# Pairing a minibinder with a strand of a YcxB-like protein

A lysine, set between a valine and an isoleucine on an exposed strand, marked this site on a YcxB-like domain-containing protein from Flavobacteriaceae. The designs were 72-residue minibinders. All structures and binding effects here were computed and would need testing at the bench.

Target sequence: MKLEIPFIEQIFKEQLTLNFKITWRENLERNKKRLFWAIPFIIIGSIMLYGNDNLGFISVAIGIHYVFNFFNYYLSYKKSKKKYFDLVASEIDNEKRANQNAIWNFNEDHFGMKNYKYEVKIKWGAFKSYRIISDNLFLDLDVGTNLSYILGEKEIGLEKYNEVVEFVKHKISLKINS

Starting binder: SIINRPYFELRVEDRDDPLPDLEEYEGDIILIRFPSEKGPVSVFIPIKAGITAEQFEEAISAAEELLEEIDQ

Co-folded model of the target and the binder:
Amino acid sequence: MKLEIPFIEQIFKEQLTLNFKITWRENLERNKKRLFWAIPFIIIGSIMLYGNDNLGFISVAIGIHYVFNFFNYYLSYKKSKKKYFDLVASEIDNEKRANQNAIWNFNEDHFGMKNYKYEVKIKWGAFKSYRIISDNLFLDLDVGTNLSYILGEKEIGLEKYNEVVEFVKHKISLKINS
Amino acid sequence: SIINRPYFELRVEDRDDPLPDLEEYEGDIILIRFPSEKGPVSVFIPIKAGITAEQFEEAISAAEELLEEIDQ
């Protein structure tokens, strides 16, 4: 099955923004919980200090530790976010200059893709999973990090999208069950 | 030209060479070809026994570095 995928800037932005949110969602929620616990430690410690209980210094110190941990996480998150979206912006400029459709091939023995900058062939066994998120198919590579090929319903239409999803489901489900 | 490492292989190819047929390889593999007028660079990354993120990134960086050398 061969597909020609036009470059549509808005769809590309939406897909990569979704990918960023998914990648960072769990870490963000975990770190929000840590910051949430900083509040009671600081409040309780302050009350203890007002009542002349010096154990309040320990409680405040714990709270401040949680605030610093969240601040360090937030700085790391912002750096990663900026780097990611700078790469996205650079890629958008490159795709516009190339003005070339990407070609996706769903073959029996491998996934293939060609765009303006490279061509790949990937045996189906090299994918660890597929995901369906907000009408986007994610083909997840088994390479020790989150790297995915993303194909949206908006790019190819509902009929072709469903055909691709069923094909991929069959190919990757066979790997899991073998 | 071929550069062979324990977990990836780099190959400088002739401009007119066809993309290799993956059926010739026993294991699961990722093949990436970066175009260049002077000599396309192919990266062969076997997935057998699992590749780490560091190994994958090393393979891509080595290919990009070789492309820069060729394009000078």

The binder's third strand paired with the target's Glu119, Lys121 and Lys123. A binder loop lay over the lysines, while the start of the binder's helix met the target loop around Val143. Below, residues numbered above 100 belong to the target and all others to the binder.

## The paired strand and neighbouring helix

The first variant combined I29L and F56A. Ile29 had packed against Lys123 and shared a backbone hydrogen bond with it, and Phe56 had rested on Val143 and Leu147. Predicted affinity decreased sharply, and no reliable binding arrangement emerged. Losing either a strand-favouring side chain or a large hydrophobic ring could have been responsible.

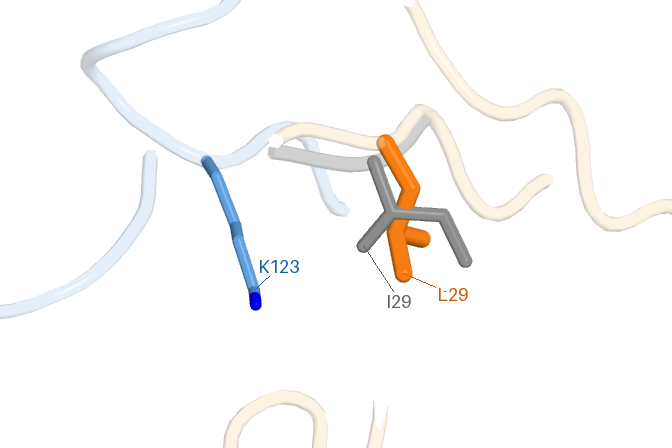
I29L beside Lys123, with the old side chain gray, the new one orange and target residues blue. Here and below, any dashes link polar atoms that lie close in one sampled model; the text goes by what most predictions agree on, which may be fewer bonds.

T52S changed a threonine that only grazed Val143 and Gly144. Predicted binding was essentially unchanged. Serine made the same glancing contact, so the methyl group probably contributed little, and the starting design remained the reference.

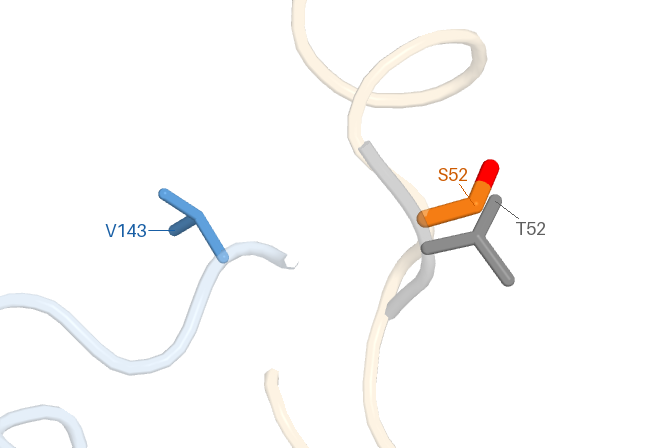
T52S near Val143.

A53L enlarged an alanine that lay against Gly144 and Thr145 and hydrogen-bonded to the Val143 backbone. It came out level in the prediction and was not kept. Leucine retained the bond and the Thr145 contact but left Gly144, while Asp28 reached Ala126. Extra bulk apparently offered no net benefit.

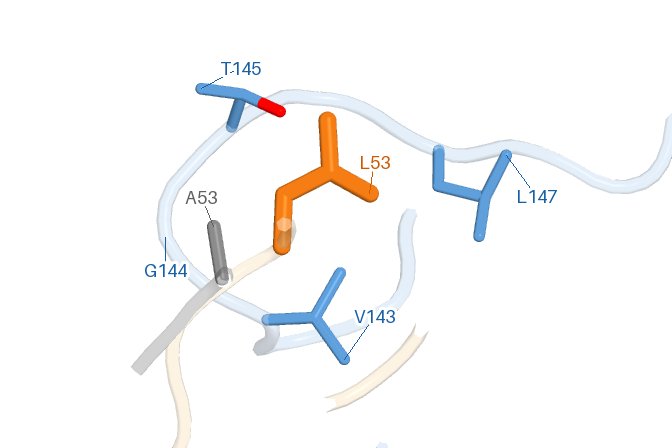
A53L with Val143, Gly144, Thr145 and Leu147.

Next, P35F was paired with T52S. Pro35 had touched only Lys117, and Thr52 had brushed the Val143 loop. The pair was predicted to improve binding and became the best design so far. Phe35 spread across Lys114 and Tyr116 through Glu119, and formed a backbone hydrogen bond with Lys117. Since T52S alone had been neutral, P35F probably supplied the gain: phenylalanine offers both a broad ring and the backbone NH that proline lacks.

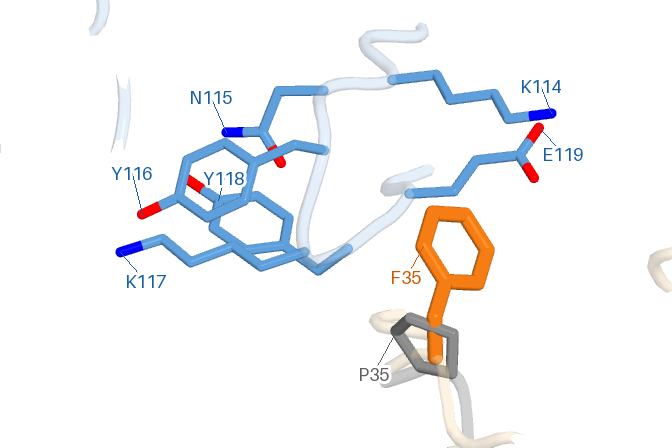
P35F with Lys114, Asn115, Tyr116, Lys117, Tyr118 and Glu119.

## Around the target's lysines and their strand

L22H and A53Y were tried together. Leu22 had packed on His110, Lys121 and Lys123, with a backbone bond to the last, and Ala53 had sat against Gly144 and Thr145. This variant underperformed in silico. His22 lost the Lys121 contact and the Lys123 bond, and Pro20 lost its bond to Lys121. Tyr53 traded Gly144 for Leu147 and bonded to the Val143 backbone. Polar histidine may have suited the lysines' hydrocarbon stems poorly, although the tyrosine could also have been at fault.

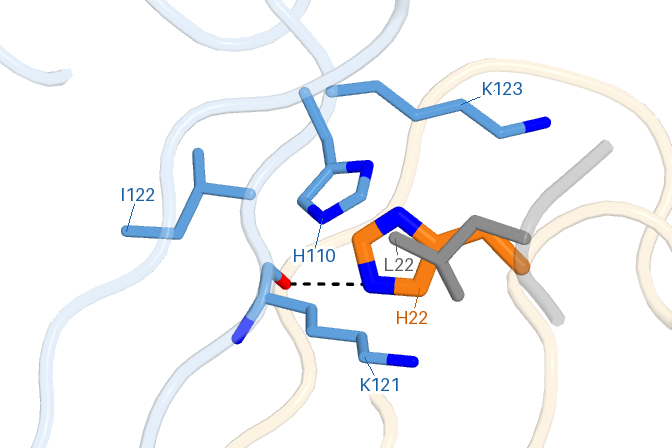
L22H with His110, Lys121, Ile122 and Lys123.

P20F replaced the proline whose backbone hydrogen-bonded to Lys121. It was expected to reduce affinity severely, and the complex could no longer be modelled with confidence. Proline's restricted backbone may have held this loop in shape.

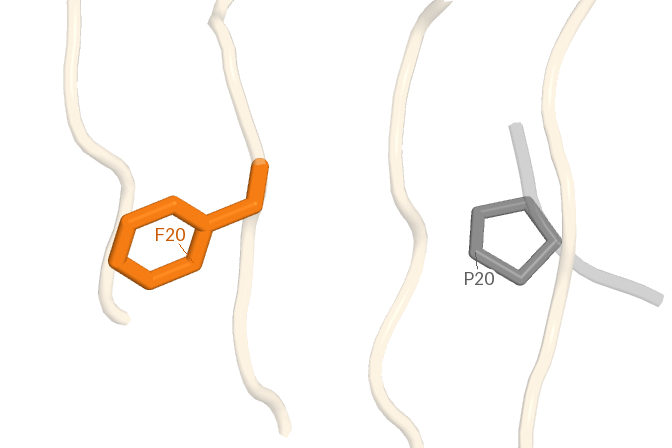
P20F, with the variant laid onto the earlier design's pose and no target residue near enough to draw.

The following variant carried I32L and F56V. Ile32 had contacted Tyr118 and Val120, and Phe56 had covered Val143 and Leu147. It came out behind in the prediction. Leu32 kept both partners, but Val56 reached only Leu147, and Ala53 came away from Gly144 and Thr145. This suggested that position 56 needed bulk, though it was never mutated alone.

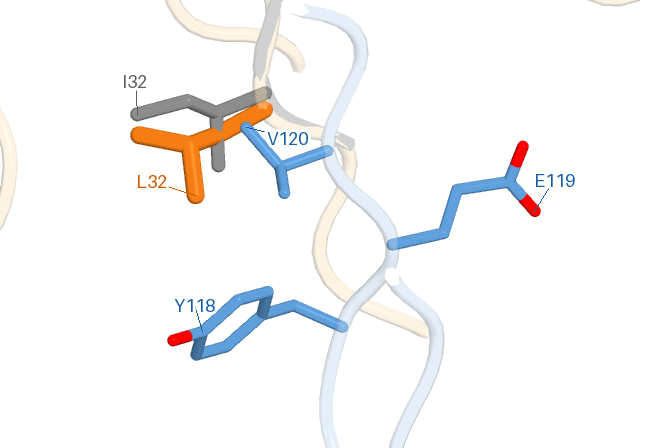
I32L with Tyr118, Glu119 and Val120.

Y25F removed the hydroxyl from a tyrosine whose backbone bonded to Lys123. Predicted affinity increased, and the mutation was carried forward. Phe25 itself scarcely met Lys123, but Arg33 gained a salt bridge with Glu119, Ala49 met Ala126, and Gly50 bonded to the Asp142 backbone. Glu23 was no longer near the like-charged Asp109, while the Ile32–Tyr118 and Phe35–Tyr116 contacts disappeared. The benefit seemed to come from a resettling of the wider interface.

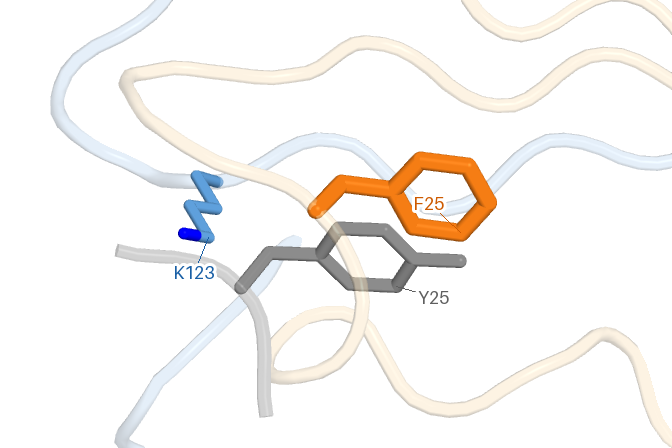
Y25F beside Lys123.

R15Y and R33K came next. Arg15 had no stable target contact, whereas Arg33 held Glu119 by both a backbone bond and a salt bridge. The variant performed about the same in silico and was set aside. Tyr15 stayed clear of the target and Lys33 kept only the backbone bond, suggesting that the salt bridge was dispensable.

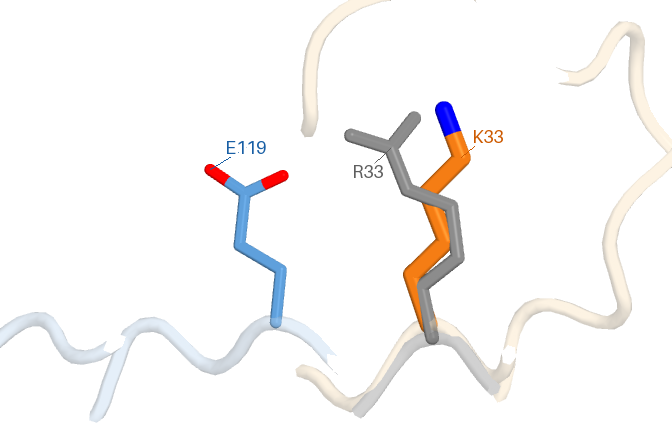
R33K beside Glu119.

L19K put a charge in place of a leucine that packed along Glu119, Val120 and Lys121 and made a backbone bond to Lys121. The mutation was expected to enhance affinity, giving a new best design so far. Lys19 made no lasting contact, but Asp21 now formed a salt bridge with Lys121, even as Arg33 came close to that same positive charge. A solvent-facing lysine may have let the loop present its aspartate better.

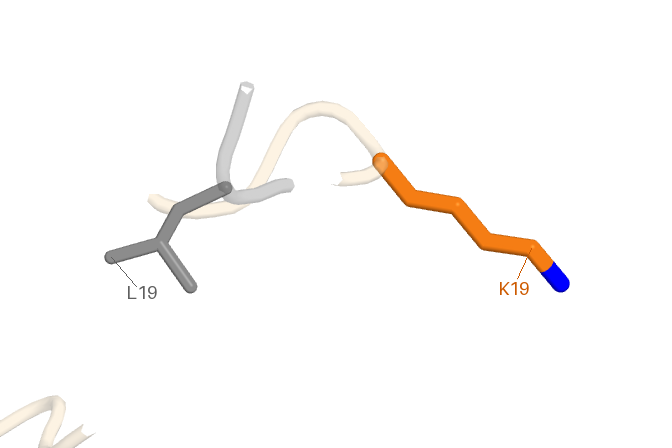
L19K, with the old binder laid onto the new pose and no target residue near enough to draw.

## The binder's framework and both flanks of the site

R5P altered an arginine in the binder's first strand that had no steady contact with the target. It was predicted to impair binding greatly. Pro5 made no contact either, yet Ile30 left Ala126, and the Gly50–Asp142 and Ile51–Gly144 backbone bonds vanished. Proline probably distorted the sheet supporting those residues.

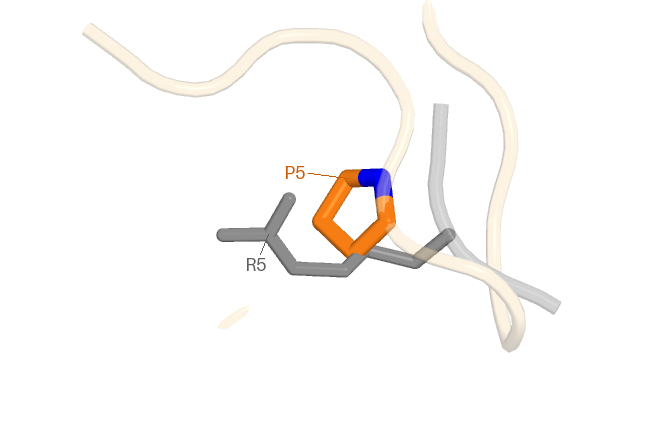
R5P, with no target residue near enough to draw.

I29Y replaced the isoleucine that packed on Lys123 and paired with its backbone. Predicted affinity fell. Tyr29 kept those interactions and added packing and a hydrogen bond to Lys121, and Asp28, Ile32 and Arg33 also gained contacts. However, the Asp21 salt bridge broke and Leu22 left His110 and Lys121. The ring seemed to displace the loop from the lysine.

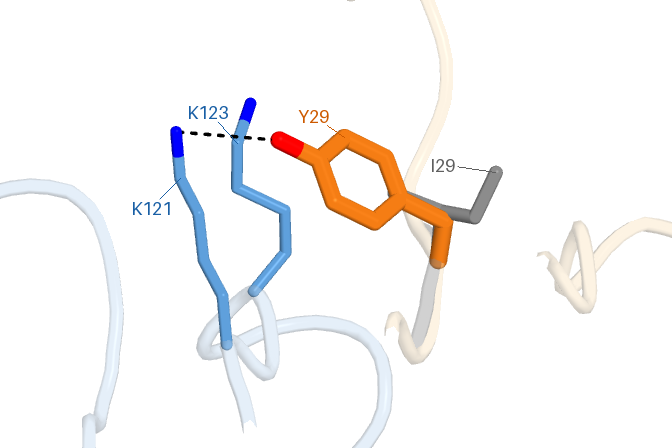
I29Y with Lys121 and Lys123.

K19L and I51V changed the non-contacting Lys19 and the isoleucine bonded to the Gly144 backbone. The prediction showed no clear difference, so neither was adopted. Leu19 returned to Glu119, Val120 and Lys121, and Pro20 bonded to Lys121, while Asp21 and Arg33 lost their charge interactions with it. Val51 kept its backbone bond and touched Val143. The loop apparently had an alternative way to sit.

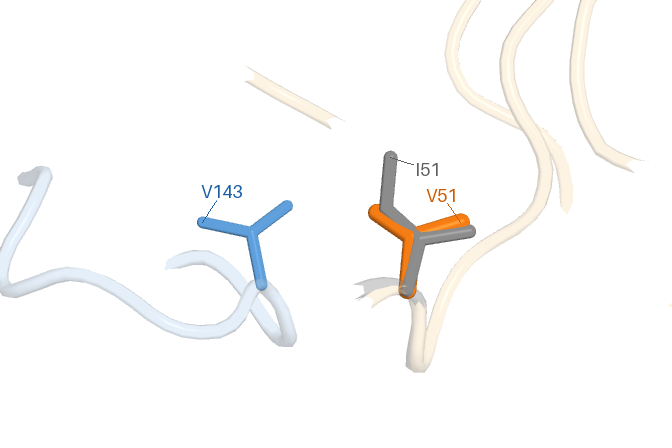
I51V near Val143, in the variant that also carried K19L.

E26D was then combined with I29Y. Glu26 had no persistent partner on the target, and Ile29 lay against Lys123. The combination came out behind in the prediction. Asp26 stayed out of contact, and Tyr29 reproduced its earlier gains and losses, so shortening the acid evidently did not compensate.

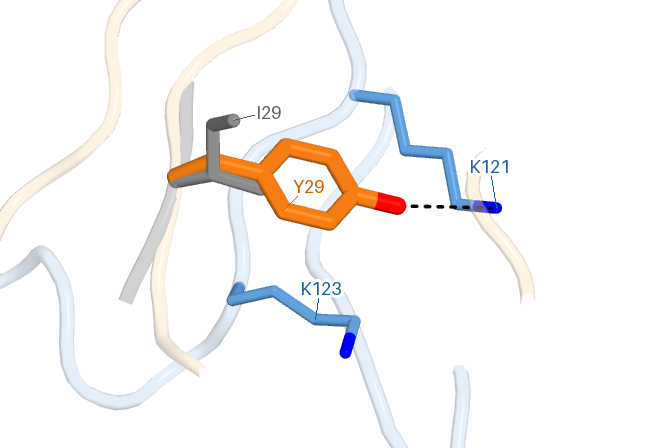
I29Y with Lys121 and Lys123, in the variant that also carried E26D.

I51V was also tried alone, again at the residue paired with Gly144. It underperformed by a wide margin in silico. Val51 preserved the backbone bond, and only the Ile30–Ala126 contact was lost. That hardly explains so large a drop, and the neutral result alongside K19L suggested that the effect depended on context.

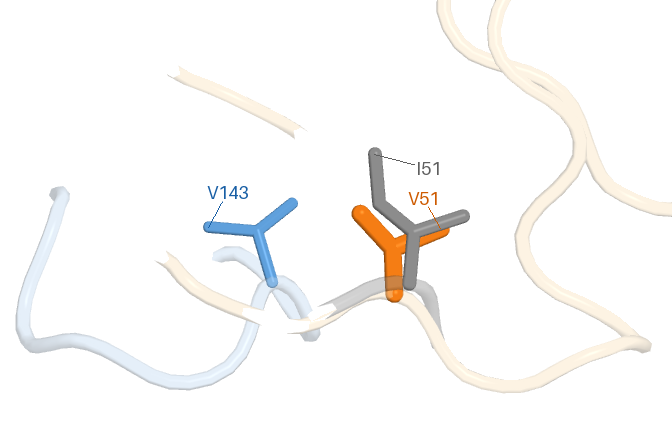
I51V alone, near Val143.

P18E replaced a loop proline with no steady target contact. It was predicted to impair binding. Glu18 found no partner, and Arg33 moved away from Lys121, which should if anything have relieved repulsion. The contacts did not account for the result, but a more flexible loop might.

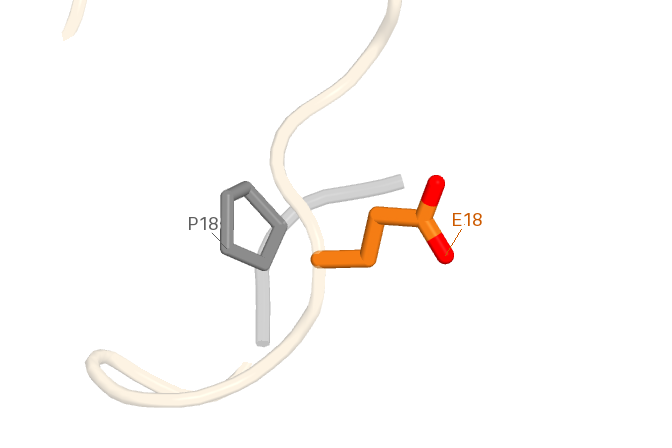
P18E, with no target residue near enough to draw.

## What the site asks of a binder

The best design overall carried L19K, Y25F, P35F and T52S. Its interface was modelled with confidence, and it far outperformed the starting binder in silico.

Final binder: SIINRPYFELRVEDRDDPKPDLEEFEGDIILIRFFSEKGPVSVFIPIKAGISAEQFEEAISAAEELLEEIDQ

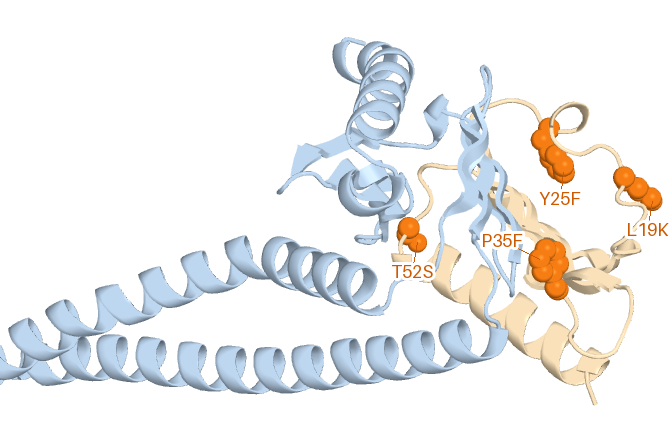
The final complex, with the target pale blue, the binder pale orange and side chains that differ from the start as orange spheres.

The predictions favoured a binder strand pairing through positions 29, 31, 33 and 35 with the target's Lys123, Lys121, Glu119 and Lys117. Isoleucine suited position 29, hydrophobic side chains at 30, 32 and 34 packed alongside, and phenylalanine at 35 covered the surface around Tyr118.

Over the lysines, the preferred loop had Leu22 for packing, Asp21 to pair with Lys121, Phe25 rather than tyrosine, and Lys19, whose advantage may depend on context. On the other flank, Gly50 and Ile51 made backbone bonds to Asp142 and Gly144, and the large hydrophobic Phe56 covered Val143 and Leu147. Serine at 52 and leucine at 53 were tolerated without predicted gain.

The predictions argued against tyrosine at 29, proline in the first strand, replacing Pro18 or Pro20, shortening Ile51 on its own and, less certainly, histidine at 22 or a small residue at 56.